# Side-chain swaps in a minibinder against a Bacillaceae thioredoxin family protein

A phenylalanine on a surface loop is the most distinctive residue at this site on the target, a thioredoxin family protein from Bacillaceae. The binder is a helical protein of 68 residues. All structures and binding effects described here come from computation, and none is measured in a laboratory.

Target sequence: MSIHNIHTTSDLNEFVEKHHVALVYLSKENCSVCHALWPKVEEQLIHYPFISTAYVHLDDAEAVPSQYEVFTVPTILIFVKGREWYRASRFIRMEELQRQFEQLKKA

Starting binder sequence: MSRKRRRKFRRLYNIIASLYREYGVDEYDIDELREAMEFYLEEADDDNDDYYDLFEAFVMELIRRILQ

Structure prediction before any mutation:
Amino acid sequence: MSIHNIHTTSDLNEFVEKHHVALVYLSKENCSVCHALWPKVEEQLIHYPFISTAYVHLDDAEAVPSQYEVFTVPTILIFVKGREWYRASRFIRMEELQRQFEQLKKA
Amino acid sequence: MSRKRRRKFRRLYNIIASLYREYGVDEYDIDELREAMEFYLEEADDDNDDYYDLFEAFVMELIRRILQ
Repeated sequence: MSIHNIHTTSDLNEFVEKHHVALVYLSKENCSVCHALWPKVEEQLIHYPFISTAYVHLDDAEAVPSQYEVFTVPTILIFVKGREWYRASRFIRMEELQRQFEQLKKA
Repeated sequence: MSRKRRRKFRRLYNIIASLYREYGVDEYDIDELREAMEFYLEEADDDNDDYYDLFEAFVMELIRRILQ
């Protein structure tokens, strides 16, 4: 599985438009929860290779929070054909995330 | 989650809440800690270690705020 590391708003916009099913993981260097959660998300994504995944380094991409209306980290956004399909912030429940991944198989 | 892990989580909550009150940290951080504990300490029939790691990371982040 290939993770796209994104450091600019322009690259994120392009990623979301380019991929049919896009998961966007928003993180900061000083976010301990972000660093603990990511491996658990990554492990789940192994089972859903059709999901294109971007890891966004918000410390480098200052316009992303206002443009995508993201107020906290970690935040997960899922886009289908360039349209936001799902979002979760702060307290992300892995069982709910997995249910979303399963629903995306049928989409 | 086992009873042993729930007791450990509750002890961590009490320690951090006490430190926040003693050092005059924002009351918002106390409420955030309570919300995090309630989220990560789900029902007993949800014995998933994933949430233990996340609570520990959250606690470490709050400790960093105190030290700054």

The binder's second helix meets that phenylalanine, Phe91, and the flanking target residues Arg90 and Arg93. Its third helix runs along the target's Ser32, Val33, Ala36, Leu37 and Lys40 and also reaches Met94 and Glu95. Each mutant is built on and compared with the working design, the best sequence up to that point.

## 1. Arg5Leu

Arg5, in the binder's first helix, has no lasting contact with the target. With leucine there, the mutant is predicted to bind better and becomes the working design.

Leu5 makes no steady contact either. Elsewhere, the binder's Asp50 and Tyr51 now pack against the target's Met94, while Tyr51 stops packing against Glu95. Removing a charge from a very basic stretch may steady the helix, but any effect on the interface is indirect.

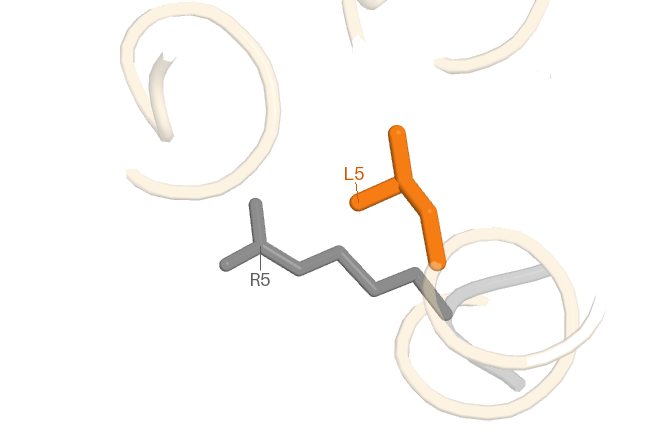
Arg5Leu, with the old side chain in gray and the new one in orange; target residues, blue in the close-ups, are too distant to appear here. These views use one predicted model apiece and draw its polar contacts as dashes; the text counts only contacts that most of the models share.

## 2. Glu61Tyr

Glu61, in the binder's third helix, hydrogen bonds to the backbone of the target's Ser32. The tyrosine mutant comes out far behind in the prediction and is dropped.

The model finds no reliable placement for it. A carboxylate is a good acceptor for backbone NH groups near the start of a helix, and a bulky phenol probably cannot reproduce that geometry.

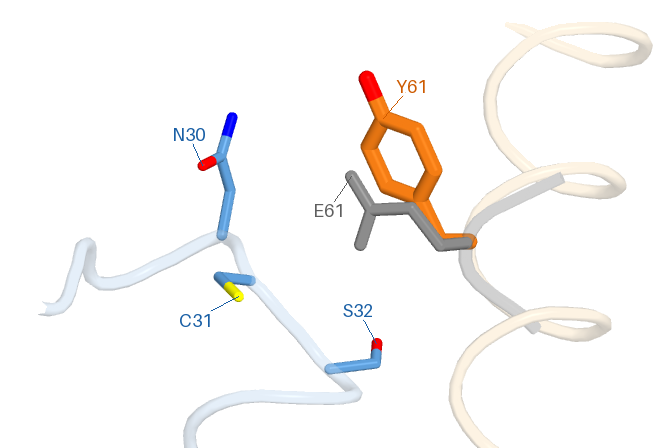
Glu61Tyr, overlaid on the working design's pose, beside target residues Asn30, Cys31 and Ser32.

## 3. Tyr23His and Asp50Glu

The binder's Tyr23, in the first helix, has no steady partner on the target. Asp50, in the third, forms a salt bridge with the target's Lys40 and packs against Lys40 and Met94. By the model, the double mutant is much less likely to bind, and neither swap is kept.

Its position on the target is uncertain. Glutamate retains the charge but may hold it too far out for Lys40, while histidine could disturb the binder's own packing. The two effects cannot be separated.

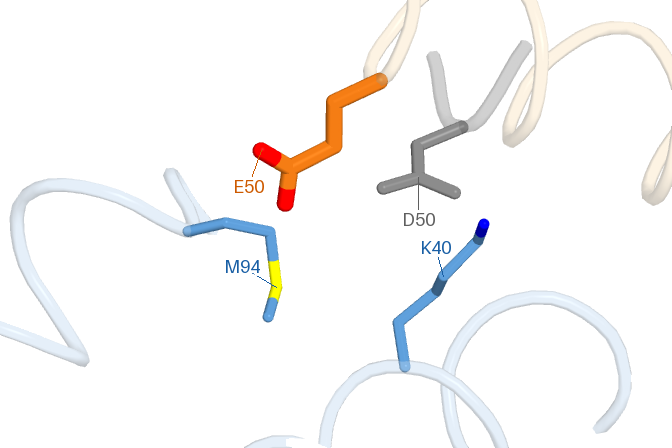
Asp50Glu with target residues Lys40 and Met94.

## 4. Tyr51Leu

Tyr51, in the binder's third helix, rests against the target's Met94 and hydrogen bonds to both the Met94 backbone and Glu95. Predicted binding is sharply reduced with leucine, so tyrosine stays.

No dependable complex emerges. Leucine is hydrophobic but shorter and has no hydroxyl, which suggests that this spot needs a ring for packing together with a polar tip.

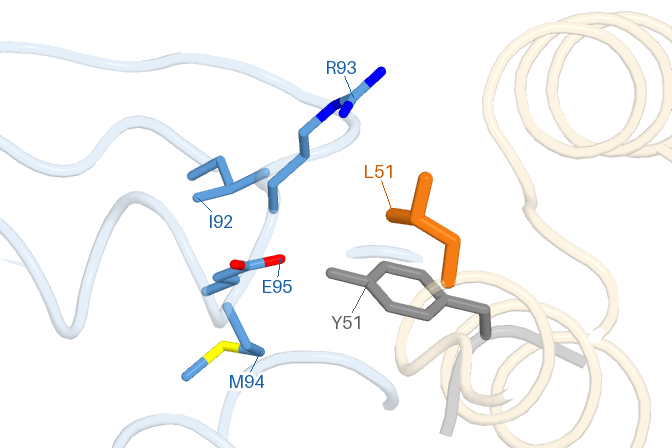
Tyr51Leu with target residues Ile92, Arg93, Met94 and Glu95.

## 5. Glu43Arg

In the working design, Glu43 of the binder's second helix packs against the target's Arg93 and forms a salt bridge with it, but also lies near the negatively charged Glu95. The arginine mutant comes out ahead in the prediction, and the swap is carried forward.

Arg43 still packs against Arg93, now with like charges close together. The binder's Tyr51 regains its packing on Glu95 and Asp53 packs against Lys40, while Asp50 leaves Met94. Relief of the repulsion with Glu95 may contribute, though the contacts do not fully explain a gain that costs a salt bridge.

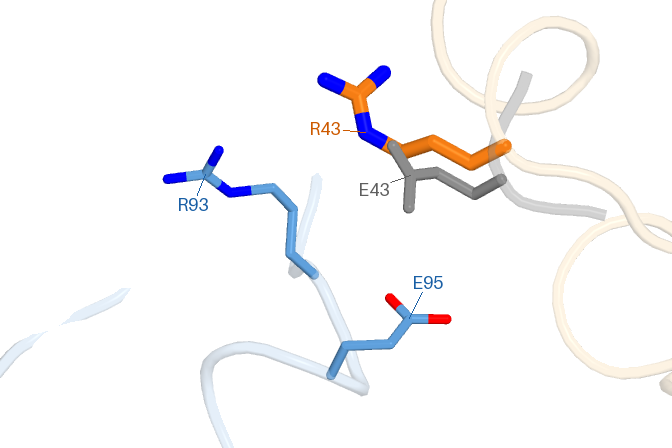
Glu43Arg with target residues Arg93 and Glu95.

## 6. Ile16Leu

Ile16 lies in the binder's first helix, without a persistent target contact. Predicted binding is essentially unchanged with leucine, and the working design keeps isoleucine.

Leu16 also stays off the interface. The two side chains match in size and hydrophobicity, so they probably serve the fold about equally.

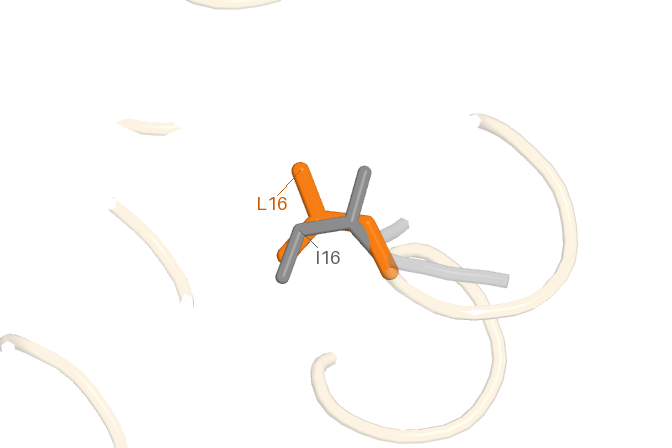
Ile16Leu, with no target residue near enough to be drawn.

## 7. Ala36Gly and Asp50Glu

The binder's Ala36, in the second helix, touches the target's Phe91, and its Asp50 packs and pairs with the target's Lys40. This mutant is predicted to bind far worse and is set aside.

The model cannot place it with confidence. Glycine removes the methyl group that meets Phe91 and tends to loosen a helix. However, Asp50Glu is common to this mutant and mutant 3, so it could account for both losses, and neither swap can be blamed alone.

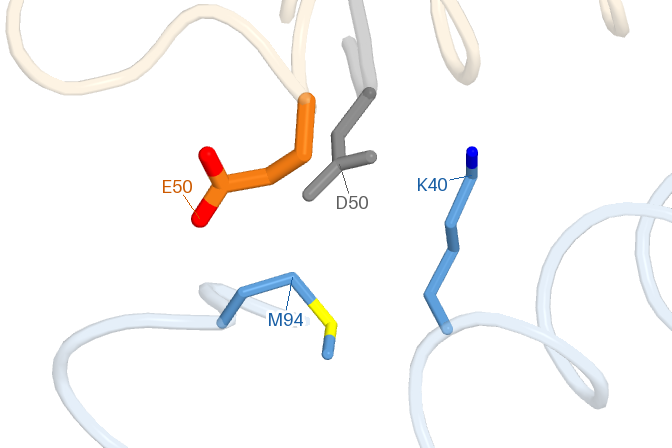
The Asp50Glu swap of this pair, near target residues Lys40 and Met94.

## 8. Tyr40Glu and Leu54Phe

Tyr40, in the binder's second helix, packs against the target's Phe91. Leu54, in the third, sits against the target's Ala36, Leu37 and Lys40. Together the swaps put the mutant far behind in the prediction, and both are discarded.

No well-defined binding mode is found. Glutamate puts a charge where a ring met Phe91, and phenylalanine may be too broad for the space that leucine fills. Either or both could be responsible.

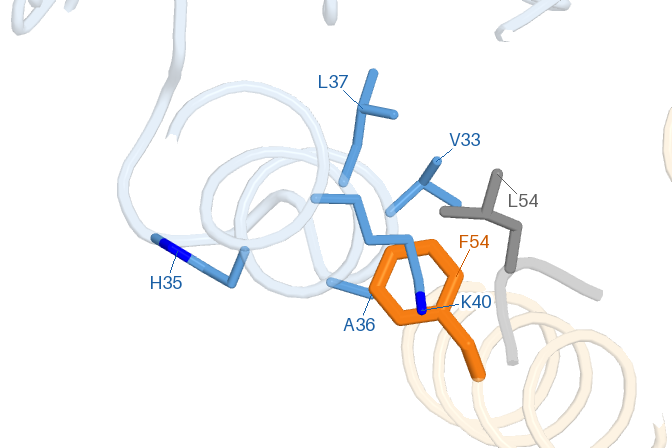
Leu54Phe, superposed on the working design's pose, with target residues Val33, His35, Ala36, Leu37 and Lys40.

## 9. Ala57Lys

Ala57, in the binder's third helix, lies against the target's Ser32 and Val33. Lysine makes the mutant much less likely to bind, by the model, and alanine is retained.

The predicted docking becomes unreliable. An alanine contact implies a close approach between the helices, probably leaving little room for a long, charged side chain.

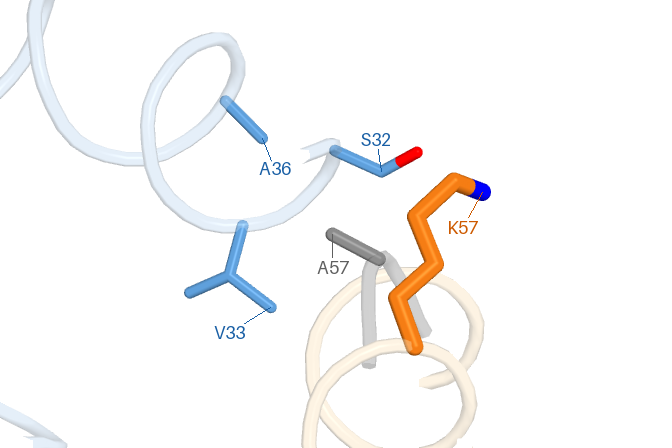
Ala57Lys with target residues Ser32, Val33 and Ala36.

## 10. Phe39Asp

Phe39, in the binder's second helix, lies across the target's Phe91, Ile92 and Arg93. With aspartate, predicted binding is greatly reduced, and the working design stands.

The mutant has no convincing position on the target. Although aspartate could in principle pair with Arg93, it cannot cover the loop as a ring does, and that lost nonpolar surface is the likely cause.

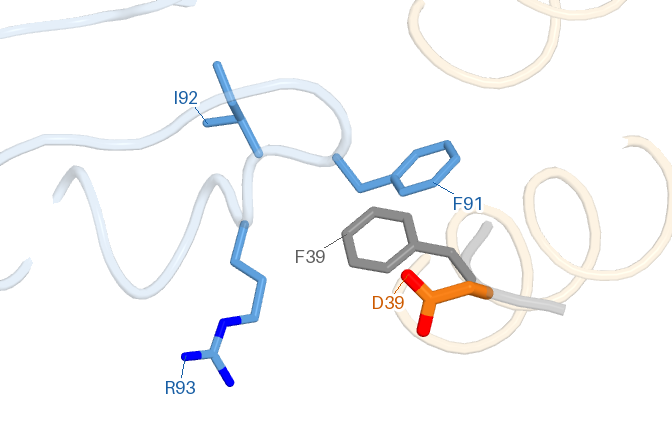
Phe39Asp, laid over the working design's pose, with target residues Phe91, Ile92 and Arg93.

## 11. Tyr40Leu

Here the binder's Tyr40, which contacts the target's Phe91, is swapped on its own. The mutant is predicted to bind much worse and is not taken further.

The model settles on no trustworthy arrangement. Since leucine is nonpolar, hydrophobicity alone appears insufficient. A need for tyrosine's reach or flat ring would fit both this result and that of mutant 8, which has glutamate here.

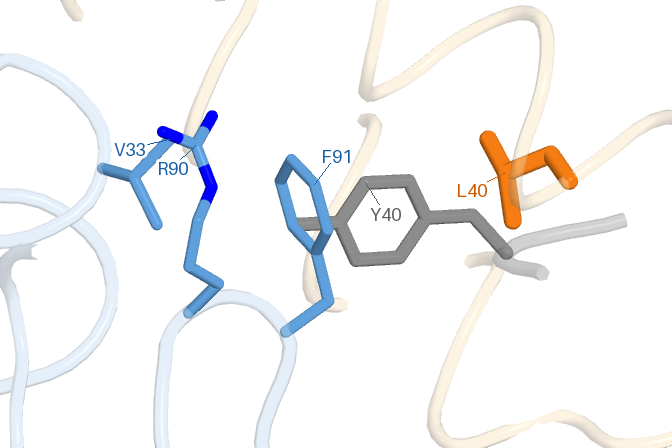
Tyr40Leu with target residues Val33, Arg90 and Phe91.

## 12. Leu54Ile

The binder's Leu54 fills the space beside the target's Ala36, Leu37 and Lys40. Its isomer isoleucine comes out far behind in the prediction, so leucine remains.

The modelled complex is too uncertain to assign contacts. Isoleucine has the same volume but branches nearer the backbone and is less suited to helices. This position therefore seems to depend on shape as well as size.

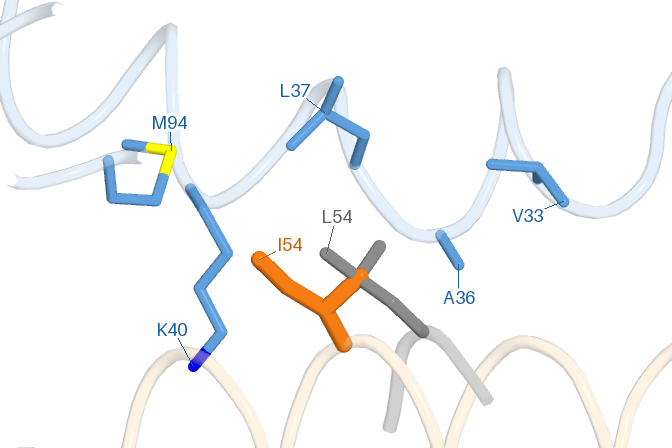
Leu54Ile with target residues Val33, Ala36, Leu37, Lys40 and Met94.

## 13. Leu62Ala and Ile66Val

Leu62 and Ile66 lie toward the end of the binder's third helix, and neither touches the target consistently. Predicted binding is greatly improved, and both swaps enter the working design.

Ala62 and Val66 also stay clear of the target, so direct contacts do not explain the gain. Smaller side chains may let the binder's helices settle into an arrangement that better matches the site. The share due to each swap is unknown.

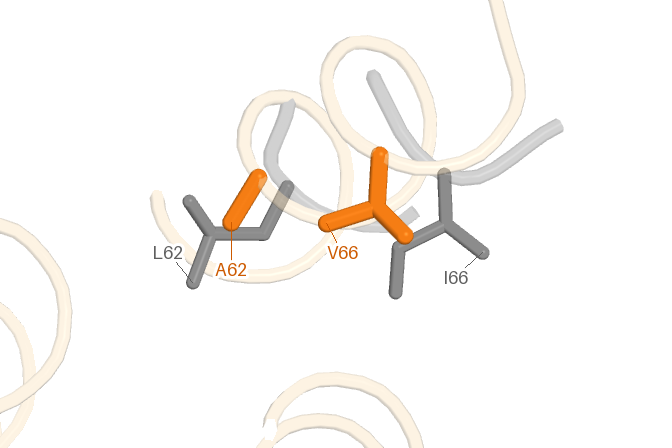
Leu62Ala and Ile66Val, with no target residue close enough to show.

## 14. Asp50Gln

The binder's Asp50 packs against the target's Lys40 and forms a salt bridge with it. The glutamine mutant is far less likely to bind, by the model, and aspartate is kept.

Gln50 packs against Lys40 and Met94, but the salt bridge is gone, and the binder's Asp53 no longer packs against Lys40. The extra nonpolar contact apparently does not repay the lost charge. Length may matter too, since both mutants with the equally long glutamate also fall far behind in the prediction, though each carries a second swap.

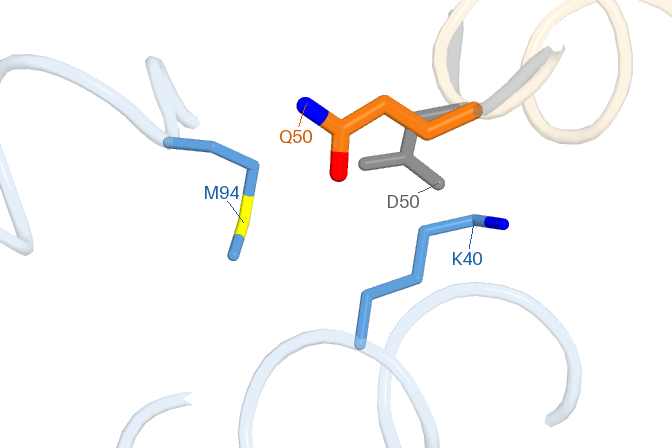
Asp50Gln with target residues Lys40 and Met94.

## 15. Leu54Tyr

Tyrosine replaces the binder's Leu54, which contacts the target's Ala36, Leu37 and Lys40. Predicted binding is strongly reduced, and the swap is left out.

Tyr54 touches the same residues, but its neighbors suffer. The binder's Tyr51 stops packing against Met94, and Asp53 loses both its packing and its salt bridge with Lys40. The larger ring probably displaces these contacts. Taken with the isoleucine and phenylalanine mutants, this points to a space closely matched to leucine.

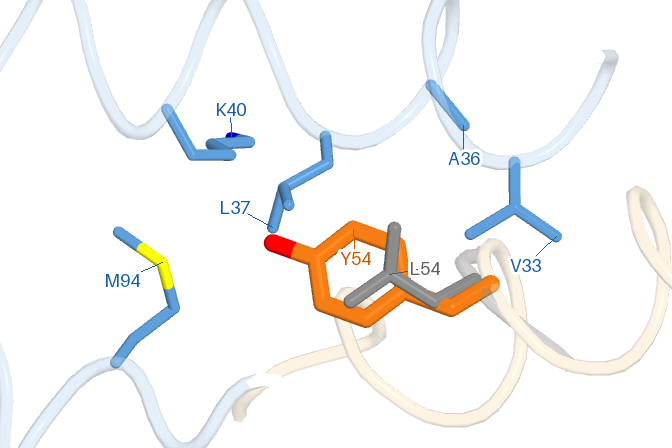
Leu54Tyr with target residues Val33, Ala36, Leu37, Lys40 and Met94.

## 16. Leu41Ser and Tyr52Phe

Leu41 and Tyr52, in the binder's second and third helices, make no regular contact with the target. The mutant comes out about level in the prediction, and the working design is left as it is.

Ser41 and Phe52 likewise have no steady target partners. Both positions seem tolerant despite lying next to interface residues, although opposing effects could cancel.

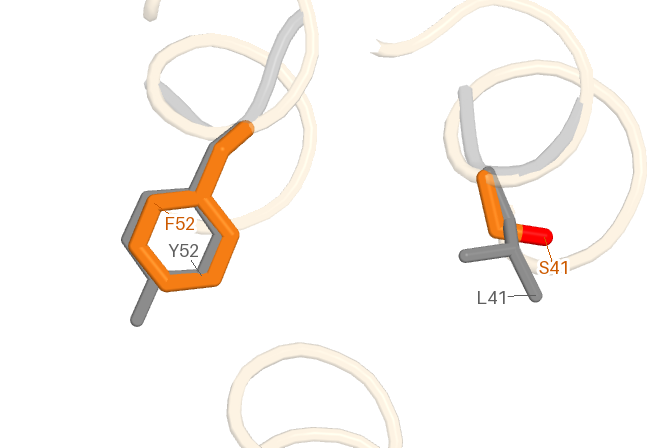
Leu41Ser and Tyr52Phe, with no target residue within drawing range.

## The final design

The best design overall is mutant 13, which carries Arg5Leu, Glu43Arg, Leu62Ala and Ile66Val. It is predicted to bind far better than the starting binder, with a confidently modelled interface. Of the changed positions, only 43 lies next to the target.

Final binder sequence: MSRKLRRKFRRLYNIIASLYREYGVDEYDIDELREAMEFYLERADDDNDDYYDLFEAFVMEAIRRVLQ

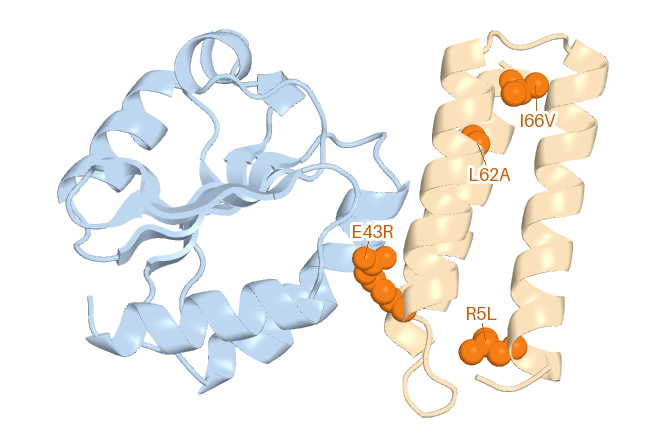
The final complex, with the target in pale blue, the binder in pale orange and the side chains that differ from the start as orange spheres.

## What the target wants from a binder

At the target's Phe91 loop, the predictions favor aromatic side chains at binder positions 39 and 40. The binder's Ala36 and Glu35 complete this patch, with Glu35 pairing with the target's Arg90, although neither is tested alone. At binder position 43, arginine is preferred to glutamate, despite the nearby target Arg93.

Along the binder's third helix, the predictions favor a short acid at 50, joined by Asp53, to engage the target's Lys40. They also favor tyrosine at 51 for Met94 and Glu95, leucine at 54 against Ala36, Leu37 and Lys40, a small residue at 57 against Ser32 and Val33, and glutamate at 61 for the Ser32 backbone. The binder's Phe58 and Arg64, which meet Val33 and Ser32 respectively, are untested.

The swaps to avoid, by the model, are those that remove the interface rings, neutralize position 50, reshape 54 or add bulk at 57 or 61. Room for predicted improvement lies mainly away from the contact surface, with leucine at binder position 5 and the smaller pair of alanine and valine at 62 and 66.